Mutating a minibinder against aspartate 1-decarboxylase

The target was aspartate 1-decarboxylase from Mucilaginibacter, an enzyme that converts aspartate to beta-alanine.

Target sequence: MDLTSSLLKSEIQYVLVNRIYPDGEDYLLLDEEILEAAKILENERVLIFNHNNGATFETYVLKAGKGSHACFVCGSATRLVHAGDHINILSYARWVTGPPPTEYPFIIVLFKNQLPLQH

Starting binder, 67 residues in two helices: SKEERLDELFEENKEVMAEFRKRRKEVRRFLRETGDLEEARRLSEEIDEEEDKFSEKRKKIYDEITQ

In silico complex, binder last:
Amino acid sequence: MDLTSSLLKSEIQYVLVNRIYPDGEDYLLLDEEILEAAKILENERVLIFNHNNGATFETYVLKAGKGSHACFVCGSATRLVHAGDHINILSYARWVTGPPPTEYPFIIVLFKNQLPLQH
Amino acid sequence: SKEERLDELFEENKEVMAEFRKRRKEVRRFLRETGDLEEARRLSEEIDEEEDKFSEKRKKIYDEITQ
């Protein structure tokens, strides 16, 4: 019997939602450059946290084109987010044997489609 | 307005990316049905080249709008 754990692999922080598209299936369309930096695959299931209203939901990721600066929320999840909101996008990995490693890589990415806060 | 121009650009991006995903699905079906790895690779590379051209055009337009 194998034990499994879900470990946080990567988090994209404080991403501006450019647009919402309520029609169609539930997806998050995200700039491919950011997906690559965060090691998130197309069609990967991710957890979304909305900073503006505290909502959380899961969805699937599609590529929005490399360098597109895009973060689009599609489908029924648009009930939980508006254009102009800021979200975190969390990706998890499965650990199937033994205790989780204490040094598992945790990747944090800031999306360049907005100005970062300066010190 | 800048927002209207961005809306148009983002809508076009969404539509074009969906078309590329559809074409890639067709290439996968072709490979499954024929087993022709060489032709499937060629078709996939052709799509990649078209997507790269679109991405470059889109970046220029985005930069122009947002300066």

The target's site comprised strands bearing Arg19, Tyr21 and Phe72, beside a loop from Gly65 to Ala70. All structures and outcomes here were computed rather than measured, and real binding may differ. Mutated residues always belong to the binder, and the residues they touch to the target. Each variant was built on, and compared with, the best so far: the working design.

1. Lys14, in the first helix, lay against the target's Tyr21. Checked in silico, Lys14 to Phe looked like an upgrade. The ring kept Tyr21 and added Leu29, Phe72 and Cys74, a hydrophobic patch that probably suited it better than a charged chain. Phe14 was carried forward.

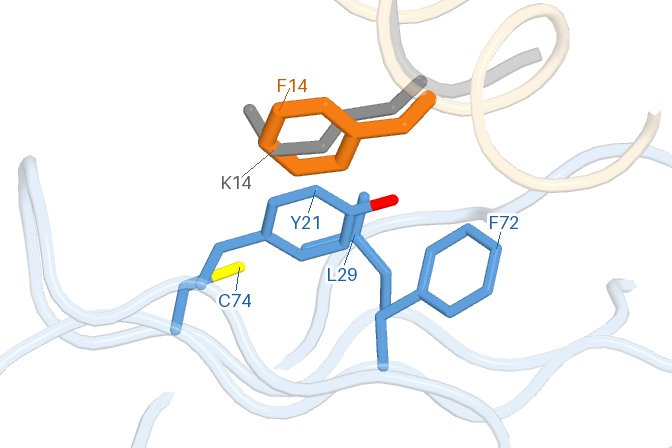
Lys14 to Phe near Tyr21, Leu29, Phe72 and Cys74, with the old side chain gray, the new one orange and target residues blue. These views use one predicted model apiece and draw its polar contacts as dashes; some don't hold up in repeat predictions, and the text doesn't count them.

2. Consider Lys2 to Met, Asn13 to Glu and Ser55 to Asp together. Lys2 had no steady contact, Asn13 hydrogen-bonded to the Ala64 backbone, and Ser55 grazed Lys66. Predicted binding improved. Glu13 bonded to the Gly65 backbone and touched Ser68 and Phe72, Asp55 met Gly65, and Met2 stayed free. The acids may have complemented this lysine-bearing loop, though no single mutation could be credited. All three were kept.

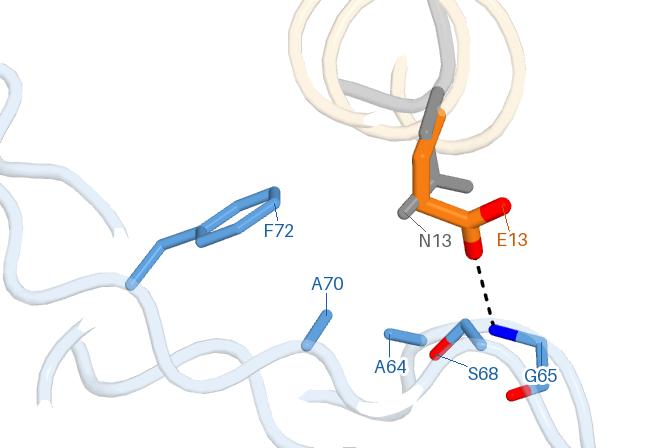
Asn13 to Glu beside the target's Ala64, Gly65, Ser68 and Phe72.

3. Tyr62, in the second helix, rested on the target's His69. When it came to Tyr62 to Asn, modelled binding got worse. Asn62 bonded to the Gly67 backbone, while the binder's Arg58 lost its own bond there. A small amide apparently could not replace the ring against His69.

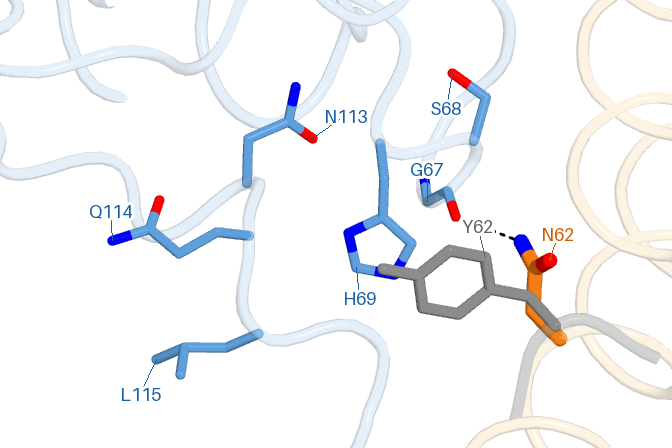
Tyr62 to Asn near the target's Gly67, Ser68 and His69.

4. Leu6 touched Leu115, Phe10 lay across Asn18, Arg19 and Phe72, and Tyr62 met His69. When Leu6 to Tyr, Phe10 to Arg and Tyr62 to Ala were introduced, the predicted complex was far weaker. No reliable binding arrangement emerged. Placing arginine beside the target's Arg19 was one plausible cause among several.

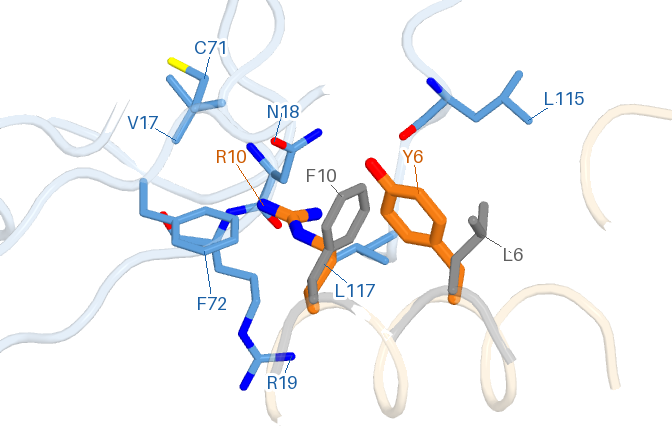
Phe10 to Arg and Leu6 to Tyr, overlaid near the target's Arg19, Phe72 and Leu115.

5. Asp55 sat against the target's Gly65. Asp55 to Lys gave what was likely a much poorer binder than the working design. Lys55 only brushed Lys66, and the binder's Arg58 lost its bond to Gly67. Repulsion between the lysines may have contributed.

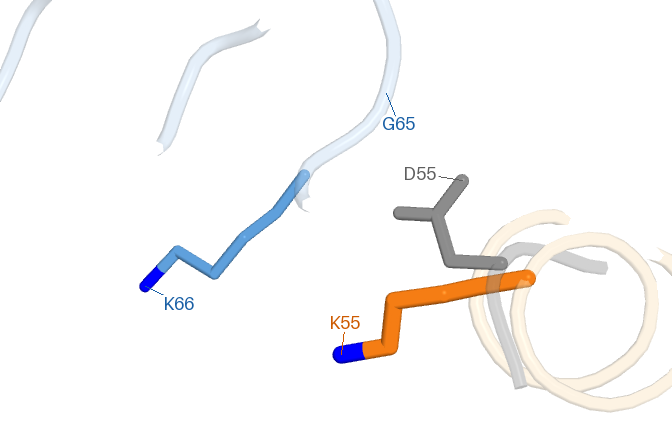
Asp55 to Lys beside the target's Gly65 and Lys66.

6. Phe10 covered Asn18, Arg19 and Phe72, Glu11 made a salt bridge with Arg19 and a hydrogen bond to Tyr21, and Phe14 touched Tyr21 and Phe72. Checked together in silico, Phe10 to His, Glu11 to Arg and Phe14 to Ile looked like a severe downgrade. The binder could not be placed with confidence, perhaps because both phenyl rings were lost along with a charge reversal beside Arg19.

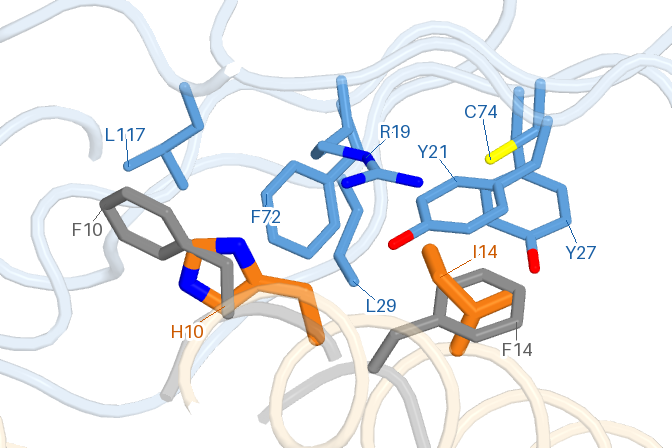
Phe10 to His and Phe14 to Ile near the target's Arg19, Tyr21 and Phe72.

7. Consider Leu6 to Pro, at a position touching the target's Leu115. This worsened predicted binding. Pro6 kept that contact and the binder's Tyr62 gained a bond to Ser68, but its Asp55 and Arg58 lost loop contacts. Proline lacks the backbone NH a helix needs, so distortion was a likely cause.

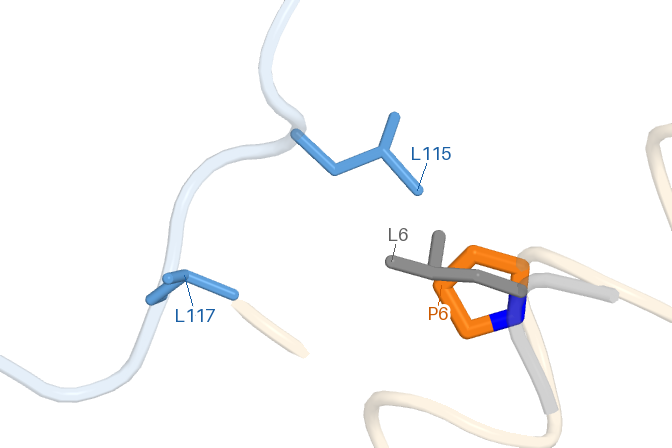
Leu6 to Pro beside the target's Leu115 and Leu117.

8. Glu13 bonded to the Gly65 backbone and touched Ser68 and Phe72. With Glu13 to Arg, computed binding got much worse. Arg13 retained only Ser68, and the binder's Arg58 lost its bonds to Lys66 and Gly67. Arginine's side chain cannot accept a backbone hydrogen bond as glutamate's can, and its charge probably suited this loop poorly.

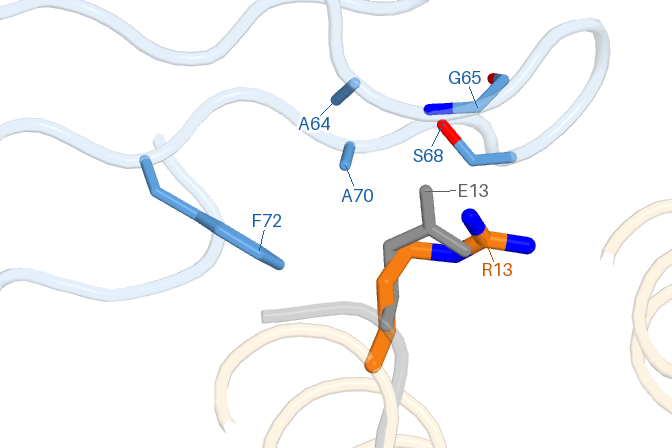
Glu13 to Arg near the target's Gly65, Ser68 and Phe72.

9. Asp7 held the target's Arg19 through a salt bridge and a backbone hydrogen bond. When Asp7 to Gln was introduced, the modelled complex was about as tight as before. Gln7 gave up the bridge, kept the backbone bond and touched Leu117, suggesting the charge was dispensable. Asp7 stayed.

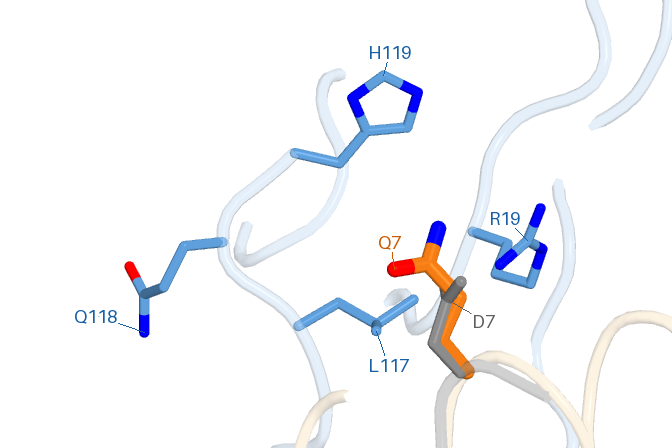
Asp7 to Gln near the target's Arg19 and Leu117.

10. Asp7 to Tyr, at the same partner of Arg19, was predicted to be on par with the working design. The ring leaned on Arg19 with neither polar bond, so this position seemed tolerant, perhaps because the binder's Glu11 also paired with that arginine. Asp7 again remained.

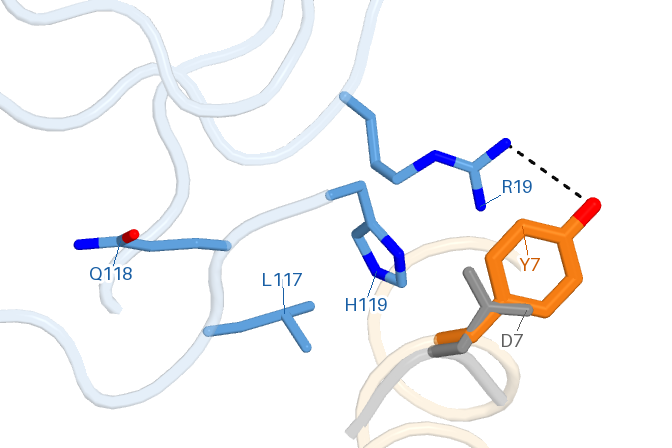
Asp7 to Tyr near the target's Arg19 and Leu117.

11. Glu11 bonded to the target's Arg19 and Tyr21. Checked in silico, Glu11 to Pro looked like a major downgrade. Pro11 made no lasting contact, and the binder sat differently on the target. Besides removing both bonds, proline probably disrupted the helix between Phe10 and Phe14.

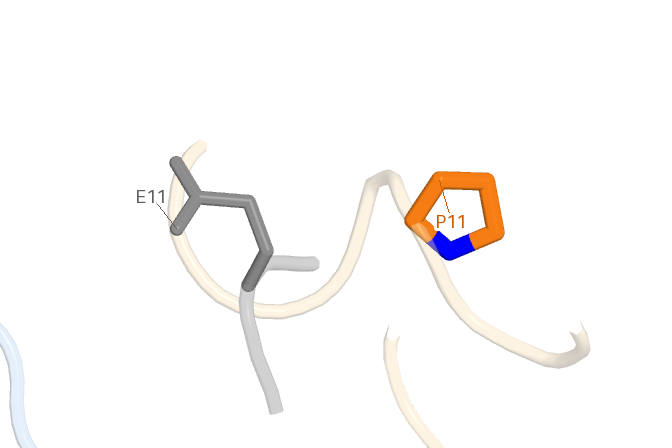
Glu11 to Pro, with the two binders superimposed.

12. Consider Leu9 to Tyr, at a position with no steady target contact. Binding was predicted to improve. Tyr9 lay against Ser68 and hydrogen-bonded to its backbone, presumably thanks to its longer reach and hydroxyl. Elsewhere in the binder, Phe10 gained Ala70 and Asp55 bonded to the Lys66 backbone, although Arg58 let go of the loop. This became the working design.

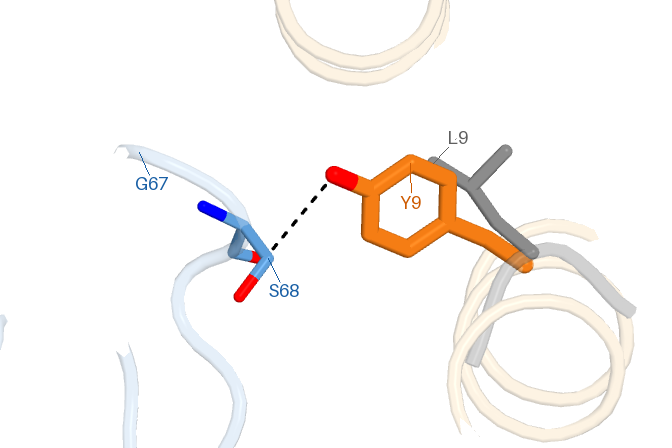
Leu9 to Tyr beside the target's Gly67 and Ser68.

13. Glu13 held Gly65, Ser68 and Phe72, Arg21 bonded to Tyr27 and touched Leu62, and Tyr62 rested on His69. When it came to Glu13 to Gln, Arg21 to Lys and Tyr62 to Leu together, predicted binding got far worse. Gln13 and Lys21 scarcely reached the target, while Leu62 of the binder touched His69 and Leu115. The lost hydrogen bonds may have mattered, but the mutations' effects could not be separated.

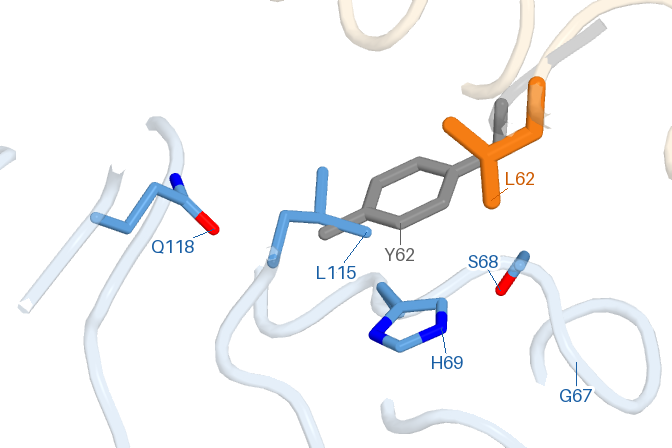
Tyr62 to Leu near the target's His69 and Leu115.

14. Met17 lay over the target's Ala64 and Gly65. When Met17 to Gln was introduced, the computed complex was essentially no different in strength. Gln17 touched only Ala64, so a neutral chain of similar length apparently sufficed. Met17 was retained.

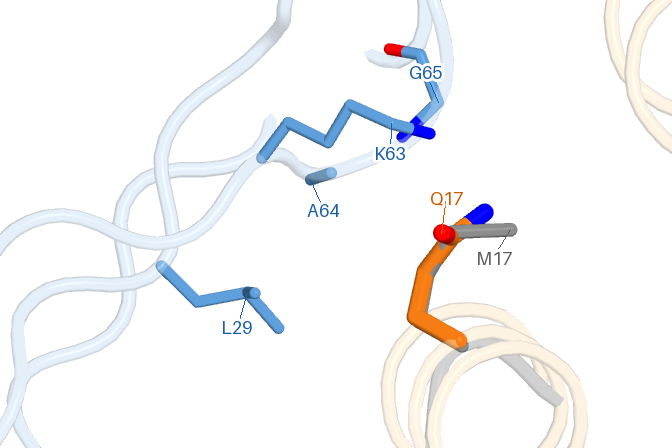
Met17 to Gln near the target's Ala64 and Gly65.

15. Phe10 touched Asn18, Arg19, His69, Ala70 and Phe72, Met17 covered Ala64 and Gly65, and Tyr62 met His69. Phe10 to Tyr, Met17 to Leu and Tyr62 to Leu made what was likely a far poorer binder. Tyr10 bonded to the Ser68 backbone, while the binder's Tyr9 lost its bond there. Leu17 traded Gly65 for Leu29, and the leucine at 62 moved to Ser68 and Leu115. Losing both contacts with His69 may have hurt, though no mutation could be singled out.

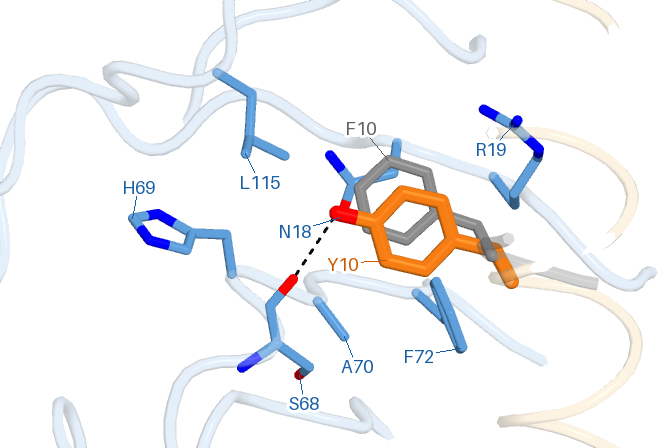
Phe10 to Tyr near the target's Arg19, Ser68, His69 and Phe72.

16. Met17 still covered Ala64 and Gly65. Checked in silico, Met17 to Lys looked like a downgrade. Lys17 kept only Ala64, just as glutamine had, so contacts did not explain the difference. Positive charge near the target's Lys63 might have.

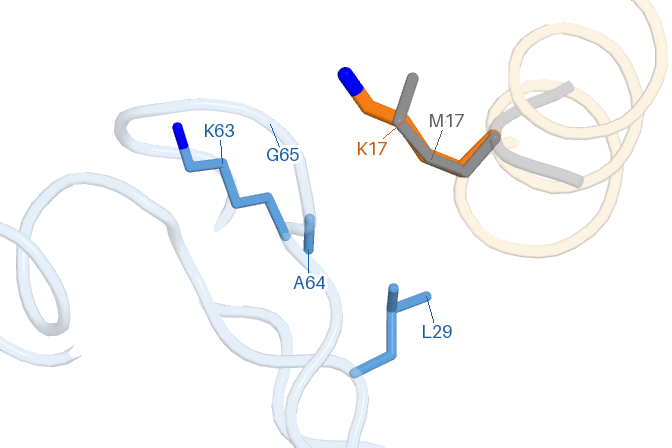
Met17 to Lys near the target's Lys63, Ala64 and Gly65.

17. Consider Asp55 to Tyr, where the aspartate touched Gly65 and bonded to the Lys66 backbone. Predicted binding worsened sharply. Tyr55 kept Gly65 but not the bond, and the binder's Arg21 lost its bond to Tyr27. Together with the lysine variant, this suggested that the position favored a small, acidic side chain.

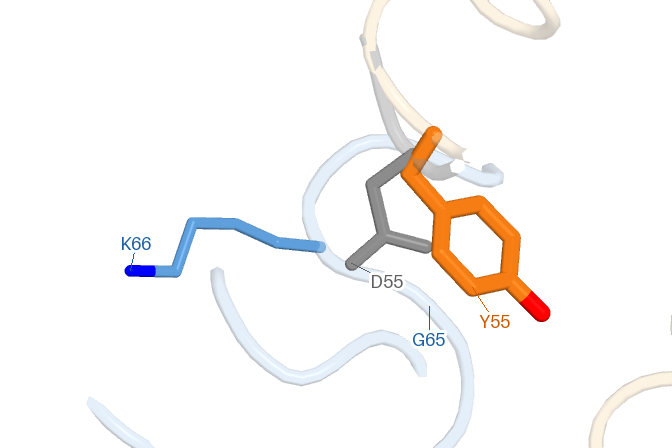
Asp55 to Tyr beside the target's Gly65 and Lys66.

18. Glu11 still bonded to Arg19 and Tyr21. With Glu11 to Ile, modelled binding stayed about where it was. Ile11 simply rested on Arg19, and the binder's Phe14 regained Leu29. The polar bonds thus seemed replaceable, pointing to helix disruption as proline's main cost. Glu11 stayed.

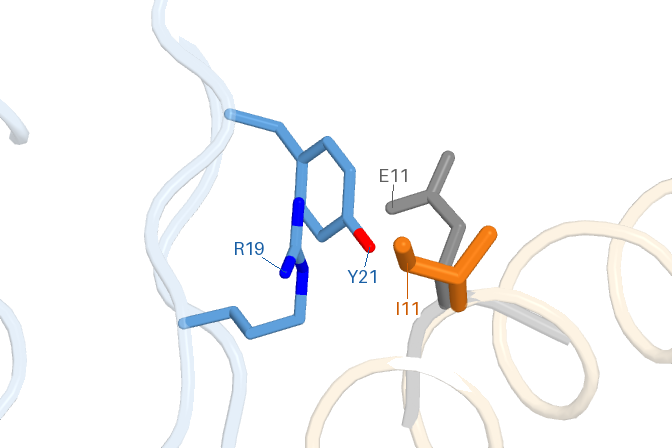
Glu11 to Ile near the target's Arg19 and Tyr21.

The best design overall was variant 12, carrying Lys2 to Met, Leu9 to Tyr, Asn13 to Glu, Lys14 to Phe and Ser55 to Asp. It was predicted to bind far better than the start, with a confidently modelled interface in which the binder's Met2 also touched His119 and its Lys59 paired with Glu33.

Final sequence: SMEERLDEYFEEEFEVMAEFRKRRKEVRRFLRETGDLEEARRLSEEIDEEEDKFDEKRKKIYDEITQ

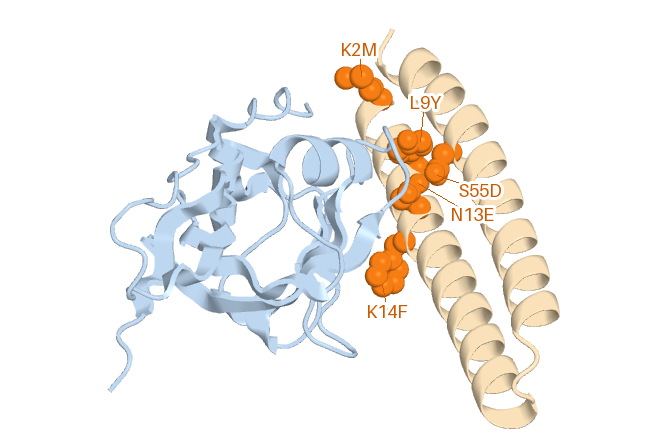
The final complex, with the target pale blue, the binder pale orange and side chains that differ from the start as orange spheres.

For this target, the predictions favored aromatic binder residues: Phe14 on Tyr21 and Phe72, Tyr9 reaching the Ser68 backbone, and Tyr62 on His69. Phe10 lay at the center and Arg21 bonded to Tyr27, though both were changed only alongside other mutations. Facing the target's Gly65 and Lys66, the predictions favored the acids Glu13 and Asp55, with neutral Met or Gln at binder position 17. The binder's salt bridges to Arg19, from positions 7 and 11, could each be given up singly. The predictions argued against positive charge at binder positions 13, 17 and 55, a bulky ring at 55, a small amide at 62, and proline in the first helix.